Designing a minibinder against a four helix bundle protein

The target was a four helix bundle protein from Bacteroidota.

Target sequence: MAYSDFNEKYRNRTKKFAVDIIRFYVDNCKNTDELKIIGKQLLRSGTSVAANFRAFTRGRSEAERFSKLCIVLEEADETEFWFEIIDEAELMEKSKFSHITNEAQELVKIFSTTRAKMKSNDLR

Starting binder sequence: LAAYLRELERIARRYGADRNPRARAMYERFKRIMERRYADRPDSPEALADAEALVALFELLARRMFGR

Backbone model:
């Protein structure tokens, strides 16, 4: 896959991920104190994934690109954590969010591989 | 931010973090989130408001998950 195709594909995919989290928040996170607070955390972490991936695609140095990708990974992992808490605390049925959790897990795997390749290339 | 981190620890101990691995894991993750996110500006209004919300959330969750 050419680098421009990778950037375009995952820019769109992370944007959709953020939109899915926004929809989840609007639909589910206004009824209880726990979900109100978790929902705001999800909005922050989920939208940060998209924003920082976009910054990664526009990075002007390898160091800047690596730094942004590290942030993408941290925020995707945090997004997954909040859904794990929702599940473990039994705050709603898993079917309402499992598709987002699955996408977060997949994005972590993809971007971990990308970071590992960048780290290999940075062995100077 | 230090005061909220101390309150987080106090709540975690109340709900058995010393002897319950699930409670300890949740506490440690909340602590890491608070410390990392606000390392540069630990006493900014934004950091204090968010820390307050996270401590409140932790207590609600701990009561639900580990309370009697």
């Amino acid at each position: 896959m050419a680098y421009s195709d990778f950037n375009e594909k995952y820019r769109n995919r992370t944007k959709k991920f953020a939109v899915d989290i926004i929809r989840f928040y609007v639909d589910n996170c206004k009824n209880t104190d726990e979900l109100k607070i978790i929902g705001k955390q999800l909005l922050r972490s989920g939208t940060s994934v998209a924003a920082n991936f976009r910054a990664f695609t526009r990075g002007r140095s390898e160091a800047e690109r690596f730094s942004k990708l590290c942030i993408v990974l941290e925020e995707a992992d945090e997004t997954e954590f909040w859904f794990e808490i929702i599940d473990e605390a039994e705050l709603m049925e898993k079917s309402k969010f499992s598709h987002i959790t699955n996408e977060a897990q997949e994005l972590v795997k993809i971007f971990s591989t990308t970071r590992a390749k960048m780290k290999s290339n940075d062995l100077r | 931010l230090a005061a909220y981190l101390r309150e987080l620890e106090r709540i975690a101990r109340r709900y058995g973090a010393d002897r319950n691995p699930r409670a300890r894991a949740m506490y440690e993750r909340f602590k890491r989130i608070m410390e990392r996110r606000y390392a540069d500006r630990p006493d900014s209004p934004e950091a204090l408001a968010d820390a307050e919300a996270l401590v409140a959330l932790f207590e609600l969750l701990a009561r639900r998950m580990f309370g009697r």

All structures and changes in binding described here were predicted by computation, and none was measured.

1. L54G/L57M was predicted to be strongly deleterious relative to the starting design, which remained the incumbent. On binder helix 3, L54 had rested against target Q41 and W82, and glycine kept neither contact. M57 retained target I37 and W82 but exchanged E34 and I38 for Q41. Stripping nonpolar cover from the tryptophan was a plausible cost, as was glycine's low helix propensity.

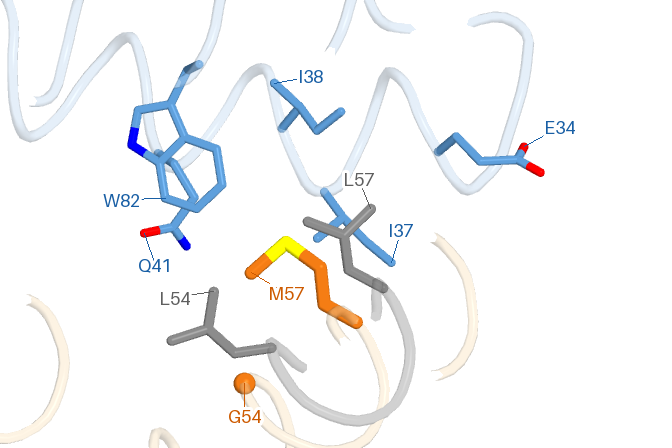
L54G and L57M beside target E34, I37, I38, Q41 and W82, with old side chains gray, new ones orange and target residues blue. Throughout, dashed lines are the polar contacts of just the one model drawn; some don't hold up in repeat predictions, and the text doesn't count them.

2. A53D/L60R, also on helix 3, was predicted to be beneficial and became the incumbent. D53 settled against target I37, which alanine had only grazed. R60 kept leucine's contacts with target D33 and E34 and added a salt bridge to D33, while binder R36 gained one to target E75. Charge complementarity probably helped, although neither substitution was tested alone.

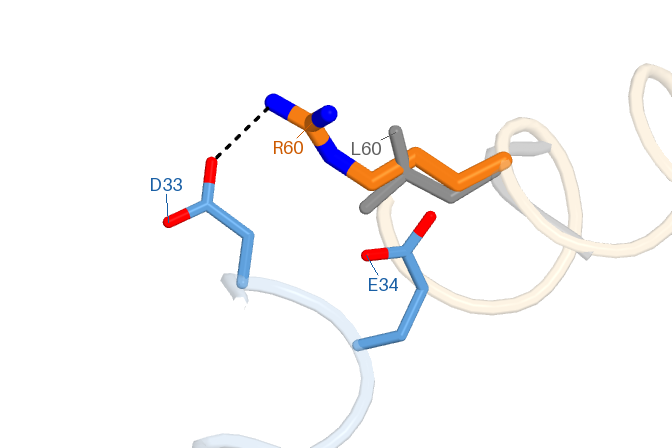
L60R beside target D33 and E34.

3. With F30L/L57P/R60N, predicted affinity was much lower. L30, on helix 2, still met target F81 and W82, but P57 lost target I38 and W82. N60 hydrogen-bonded to target E34 and gave up the bridge to D33. Proline, lacking a backbone NH, may also have disturbed helix 3.

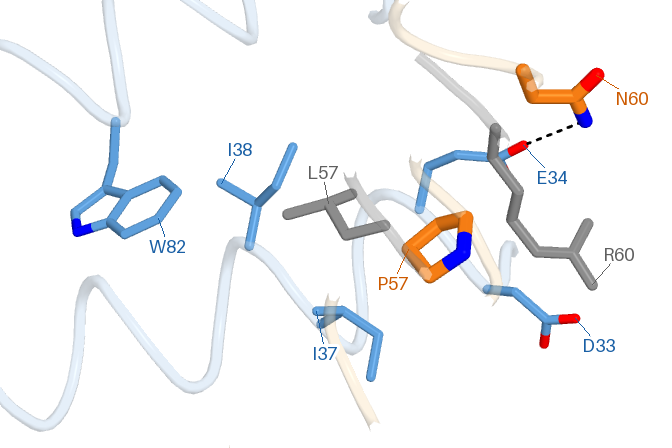
L57P and R60N with target D33, E34, I37, I38 and W82.

4. The helix 2 design R29N/F30L/R37Y was predicted to be harmful. N29 lost the salt bridge to target D77, while L30 kept its aromatic partners. Y37 traded a hydrogen bond to target Q41 and a bridge to E78 for hydrogen bonds to E75 and E78. Removing two positive charges from opposite this acidic surface may have outweighed the new bonds.

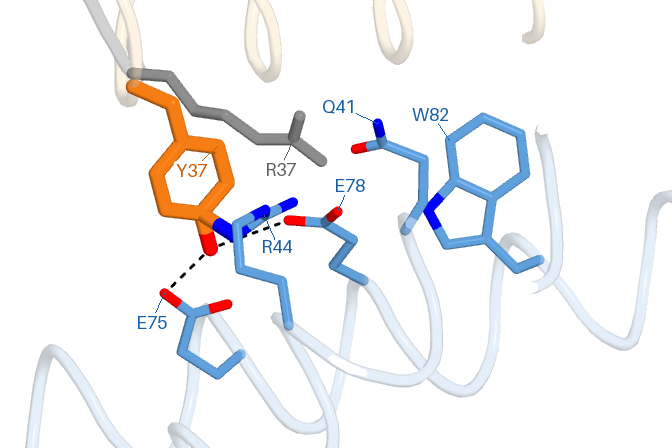
R37Y among target Q41, R44, E75, E78 and W82.

5. R6A/A23V/D53E was predicted to be neutral and was not kept. Binder positions 6, on helix 1, and 23, on helix 2, had no lasting target contact before or after. E53 exchanged contact with target I37 for a salt bridge to K40, apparently an even trade.

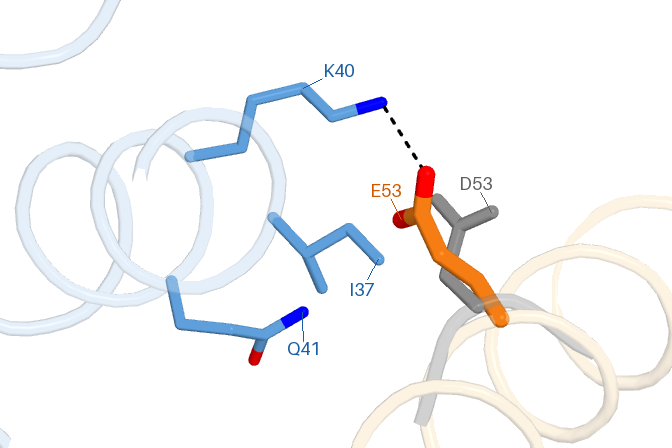
D53E near target I37, K40 and Q41.

6. Predicted affinity was far lower for L57G/R64V/M65L. G57 only brushed target I37, where leucine had nestled among E34, I37, I38 and W82. Near the end of helix 3, V64 could not make arginine's hydrogen bonds to the target backbone at A89 and E90, whereas L65 preserved methionine's contacts. The losses at 57 and 64 were the likelier causes.

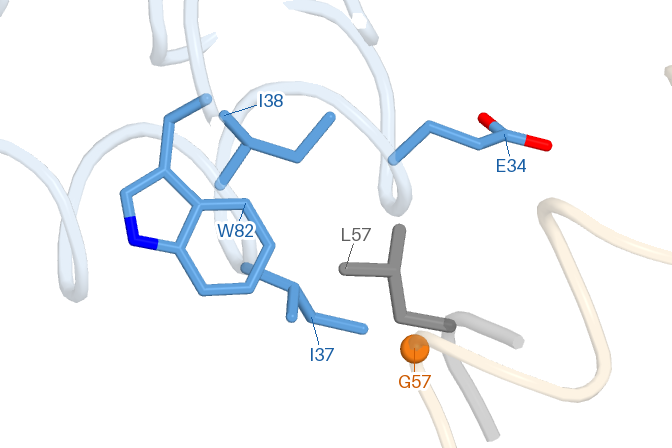
L57G facing target E34, I37, I38 and W82.

7. R37H/R60L was predicted to be harmless but no improvement, so the incumbent stayed. R37 had bonded to target Q41 and E78 while lying close to the like charge of target R44. H37 lost those bonds and hydrogen-bonded to R44 instead. L60 forfeited the bridge to target D33. Relief of repulsion may have balanced these losses.

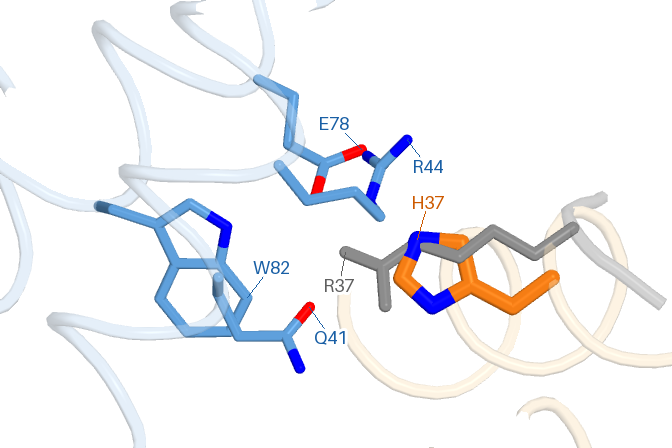
R37H with target Q41, R44, E78 and W82.

8. R37H/L54A/L61I was predicted to be deleterious. H37 hydrogen-bonded to target R44 and E78, and I61 kept target I85 while adding A89. Alanine at 54, however, was too short to reach target Q41 and W82. That gap, also seen with glycine, offered the simplest explanation.

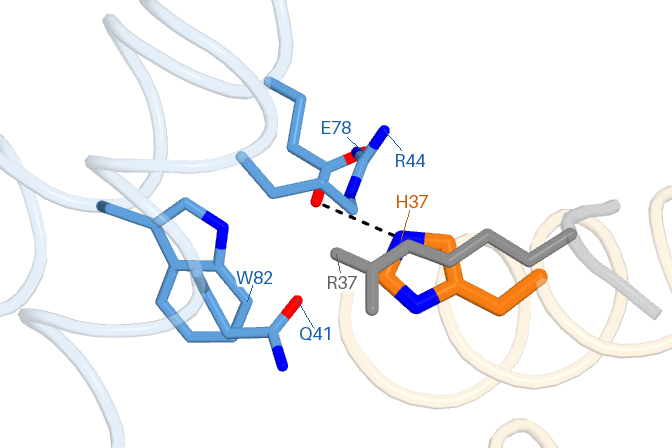
R37H beside target Q41, R44, E78 and W82.

9. R32H/R36Y/R37H gave higher predicted affinity, and all three helix 2 substitutions joined the incumbent. H32 hydrogen-bonded to target E74, where arginine had made no stable contact. Y36 lay against E74 but surrendered salt bridges to target E74, E75 and E78. H37 bonded to target R44 and E78, and binder R22 gained a bridge to target E88. Usually uncharged, histidine can both donate and accept hydrogen bonds, which probably suited position 37 between opposite charges, though the credit belonged to the whole set.

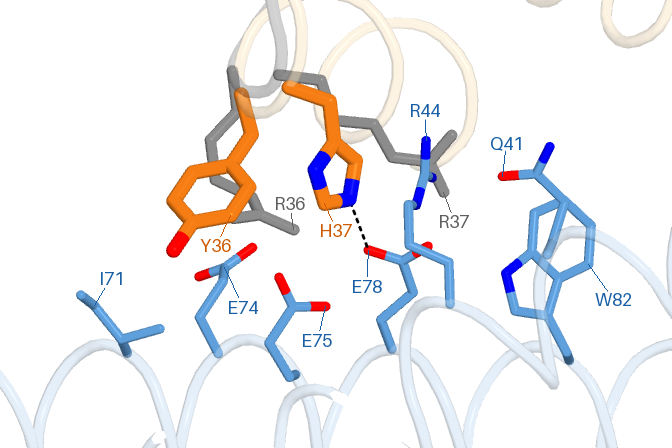
R36Y and R37H among target Q41, R44, E74, E75 and E78.

10. Y36R/H37Y/D53E was predicted to be very harmful. R36 recovered its salt bridges, and E53 paired with target K40. Y37 bonded to target Q41 and E78 but lost histidine's hydrogen bond to R44. The bulkier ring may have fitted poorly, but the contacts did not explain so large a decline.

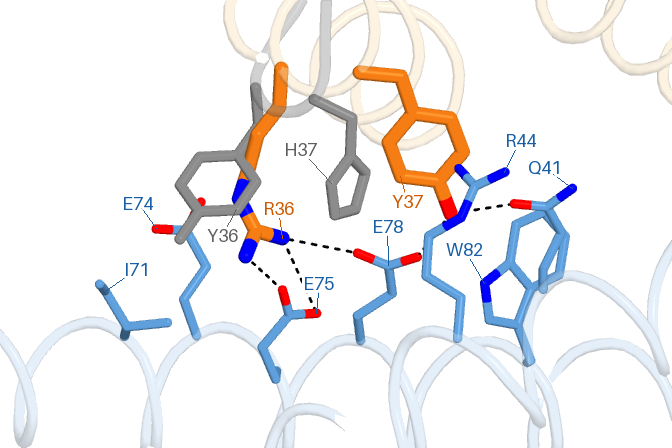
Y36R and H37Y among target Q41, R44, E74, E75 and E78.

11. For R22Y/Y36I/D53V, predicted affinity was much lower. Y22 left target E88 for F81 and E84, I36 lost target E74, and V53 touched target D33, E34 and I37. The binder shifted as a whole, separating its F30 from target F81 and breaking the hydrogen bond from its H32 to target E74. The cost probably reflected this wider rearrangement.

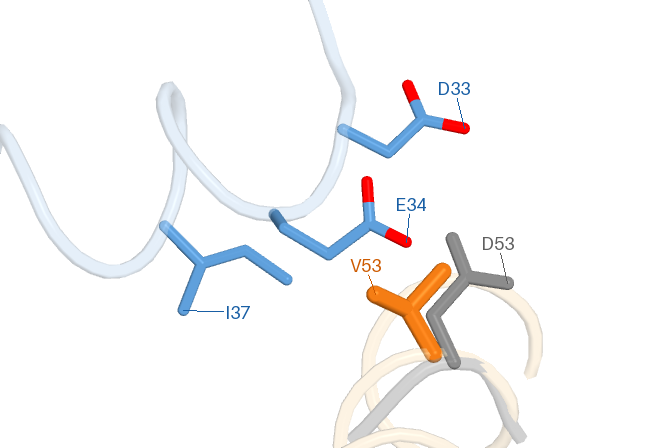
D53V near target D33, E34 and I37, with the old binder superimposed on the new pose.

12. K31R/E35L was predicted to be neutral and was not carried forward. Neither helix 2 position engaged the target consistently with either side chain, which probably explained why even removing a charge mattered little.

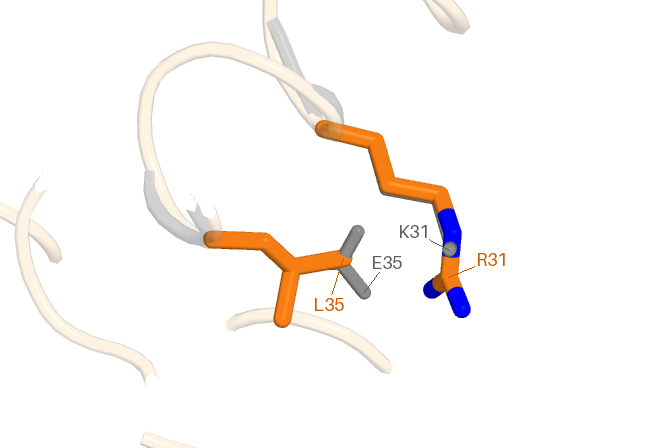
K31R and E35L, with no target residue near enough to draw.

13. R22K/F30Y/L54E was predicted to be highly deleterious. K22 lost the bridge to target E88, while Y30 stayed against target F81 and W82. E54 hydrogen-bonded to target Q41, but both it and binder I33 lost contact with W82. A carboxylate was probably a poor replacement for leucine beside that large ring.

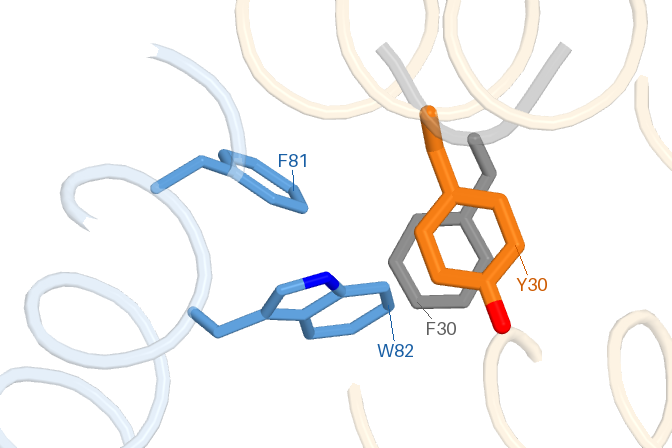
F30Y against target F81 and W82.

14. L57M/L61F left predicted affinity far lower. M57 kept target I37, I38 and W82 but lost E34. F61 reached beyond target I85 to E34, I38, A89 and L91, yet binder R60, R64 and M65 lost their close fit with target D33, L91 and A89, respectively. The larger ring may have gained its contacts by crowding its neighbours.

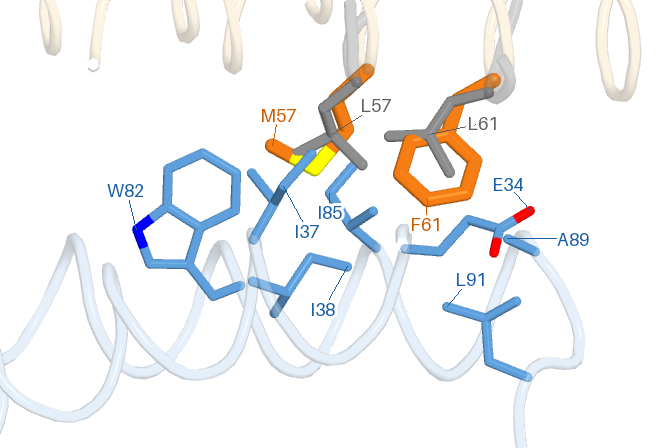
L57M and L61F with target E34, I37, I38, W82, I85, A89 and L91.

15. M26H/F30Y/H37Y was predicted to be harmful. H26 stayed on target I85 and added a hydrogen bond to E88, and Y30 kept its aromatic partners. Y37 bonded to target E75 and E78 but not R44, while binder L61 and R64 lost touch with target I85 and L91, respectively. These losses, or added polarity in the hydrophobic patch, could have been responsible.

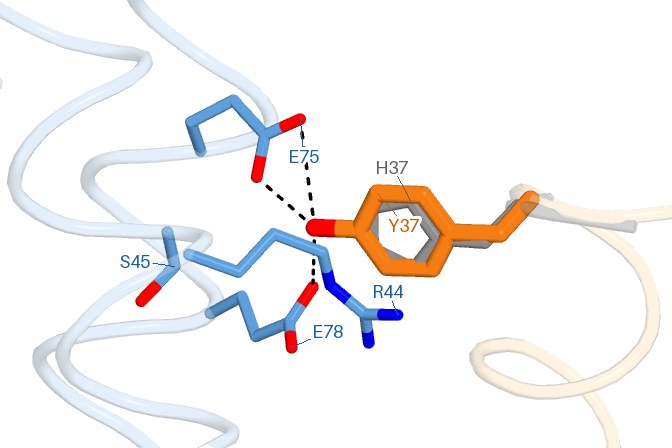
H37Y near target R44, S45, E75 and E78.

16. L54Q/R60Y/M65R was predicted to be strongly deleterious. Q54 still touched target W82 and hydrogen-bonded to Q41, but Y60 lost the bridges to target D33 and E34. R65 paired with target E88 as binder R22 lost that partner, and binder M26 came off target I85. The design seemingly gave up nonpolar contact and charge pairing together.

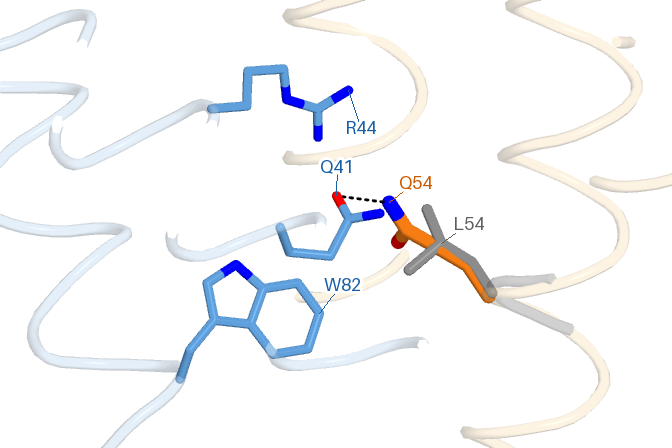
L54Q beside target Q41, R44 and W82.

Design 9 was the best overall. It carried R32H/R36Y/R37H/A53D/L60R, its interface was modelled with confidence, and its predicted affinity was much higher than that of the starting design.

Final binder sequence: LAAYLRELERIARRYGADRNPRARAMYERFKHIMEYHYADRPDSPEALADAEDLVALFERLARRMFGR

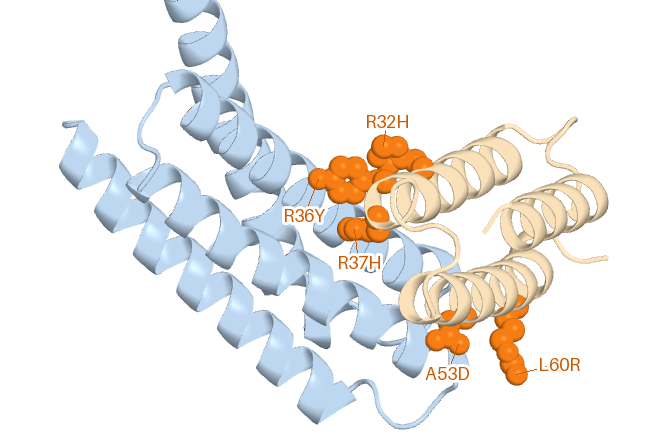
The final complex, with the target pale blue, the binder pale orange and side chains that differ from the start as orange spheres.

Because substitutions always came in groups, the preferences of single positions were inferred. The predictions favored a nonpolar centre: binder F30 and I33 against target F81 and W82, binder L54 on W82, binder L57 among target I37, I38 and W82, and binder M26 and L61 on target I85. Every design that replaced F30, L54, L57 or L61 had lower predicted affinity.

Around that centre, they favored binder arginines facing acids: R22 at target E88, R29 at target D77 and R60 at target D33 and E34, with binder R64 bonding to the target backbone. Uncharged polar rings were favored along the later part of helix 2, with binder H32 and Y36 at target E74 and binder H37 between target R44 and E78. The predictions argued against small or polar residues at binder position 54, glycine, proline or methionine at 57, a bulky ring at 61 and tyrosine at 37, even when such designs offered new hydrogen bonds or salt bridges.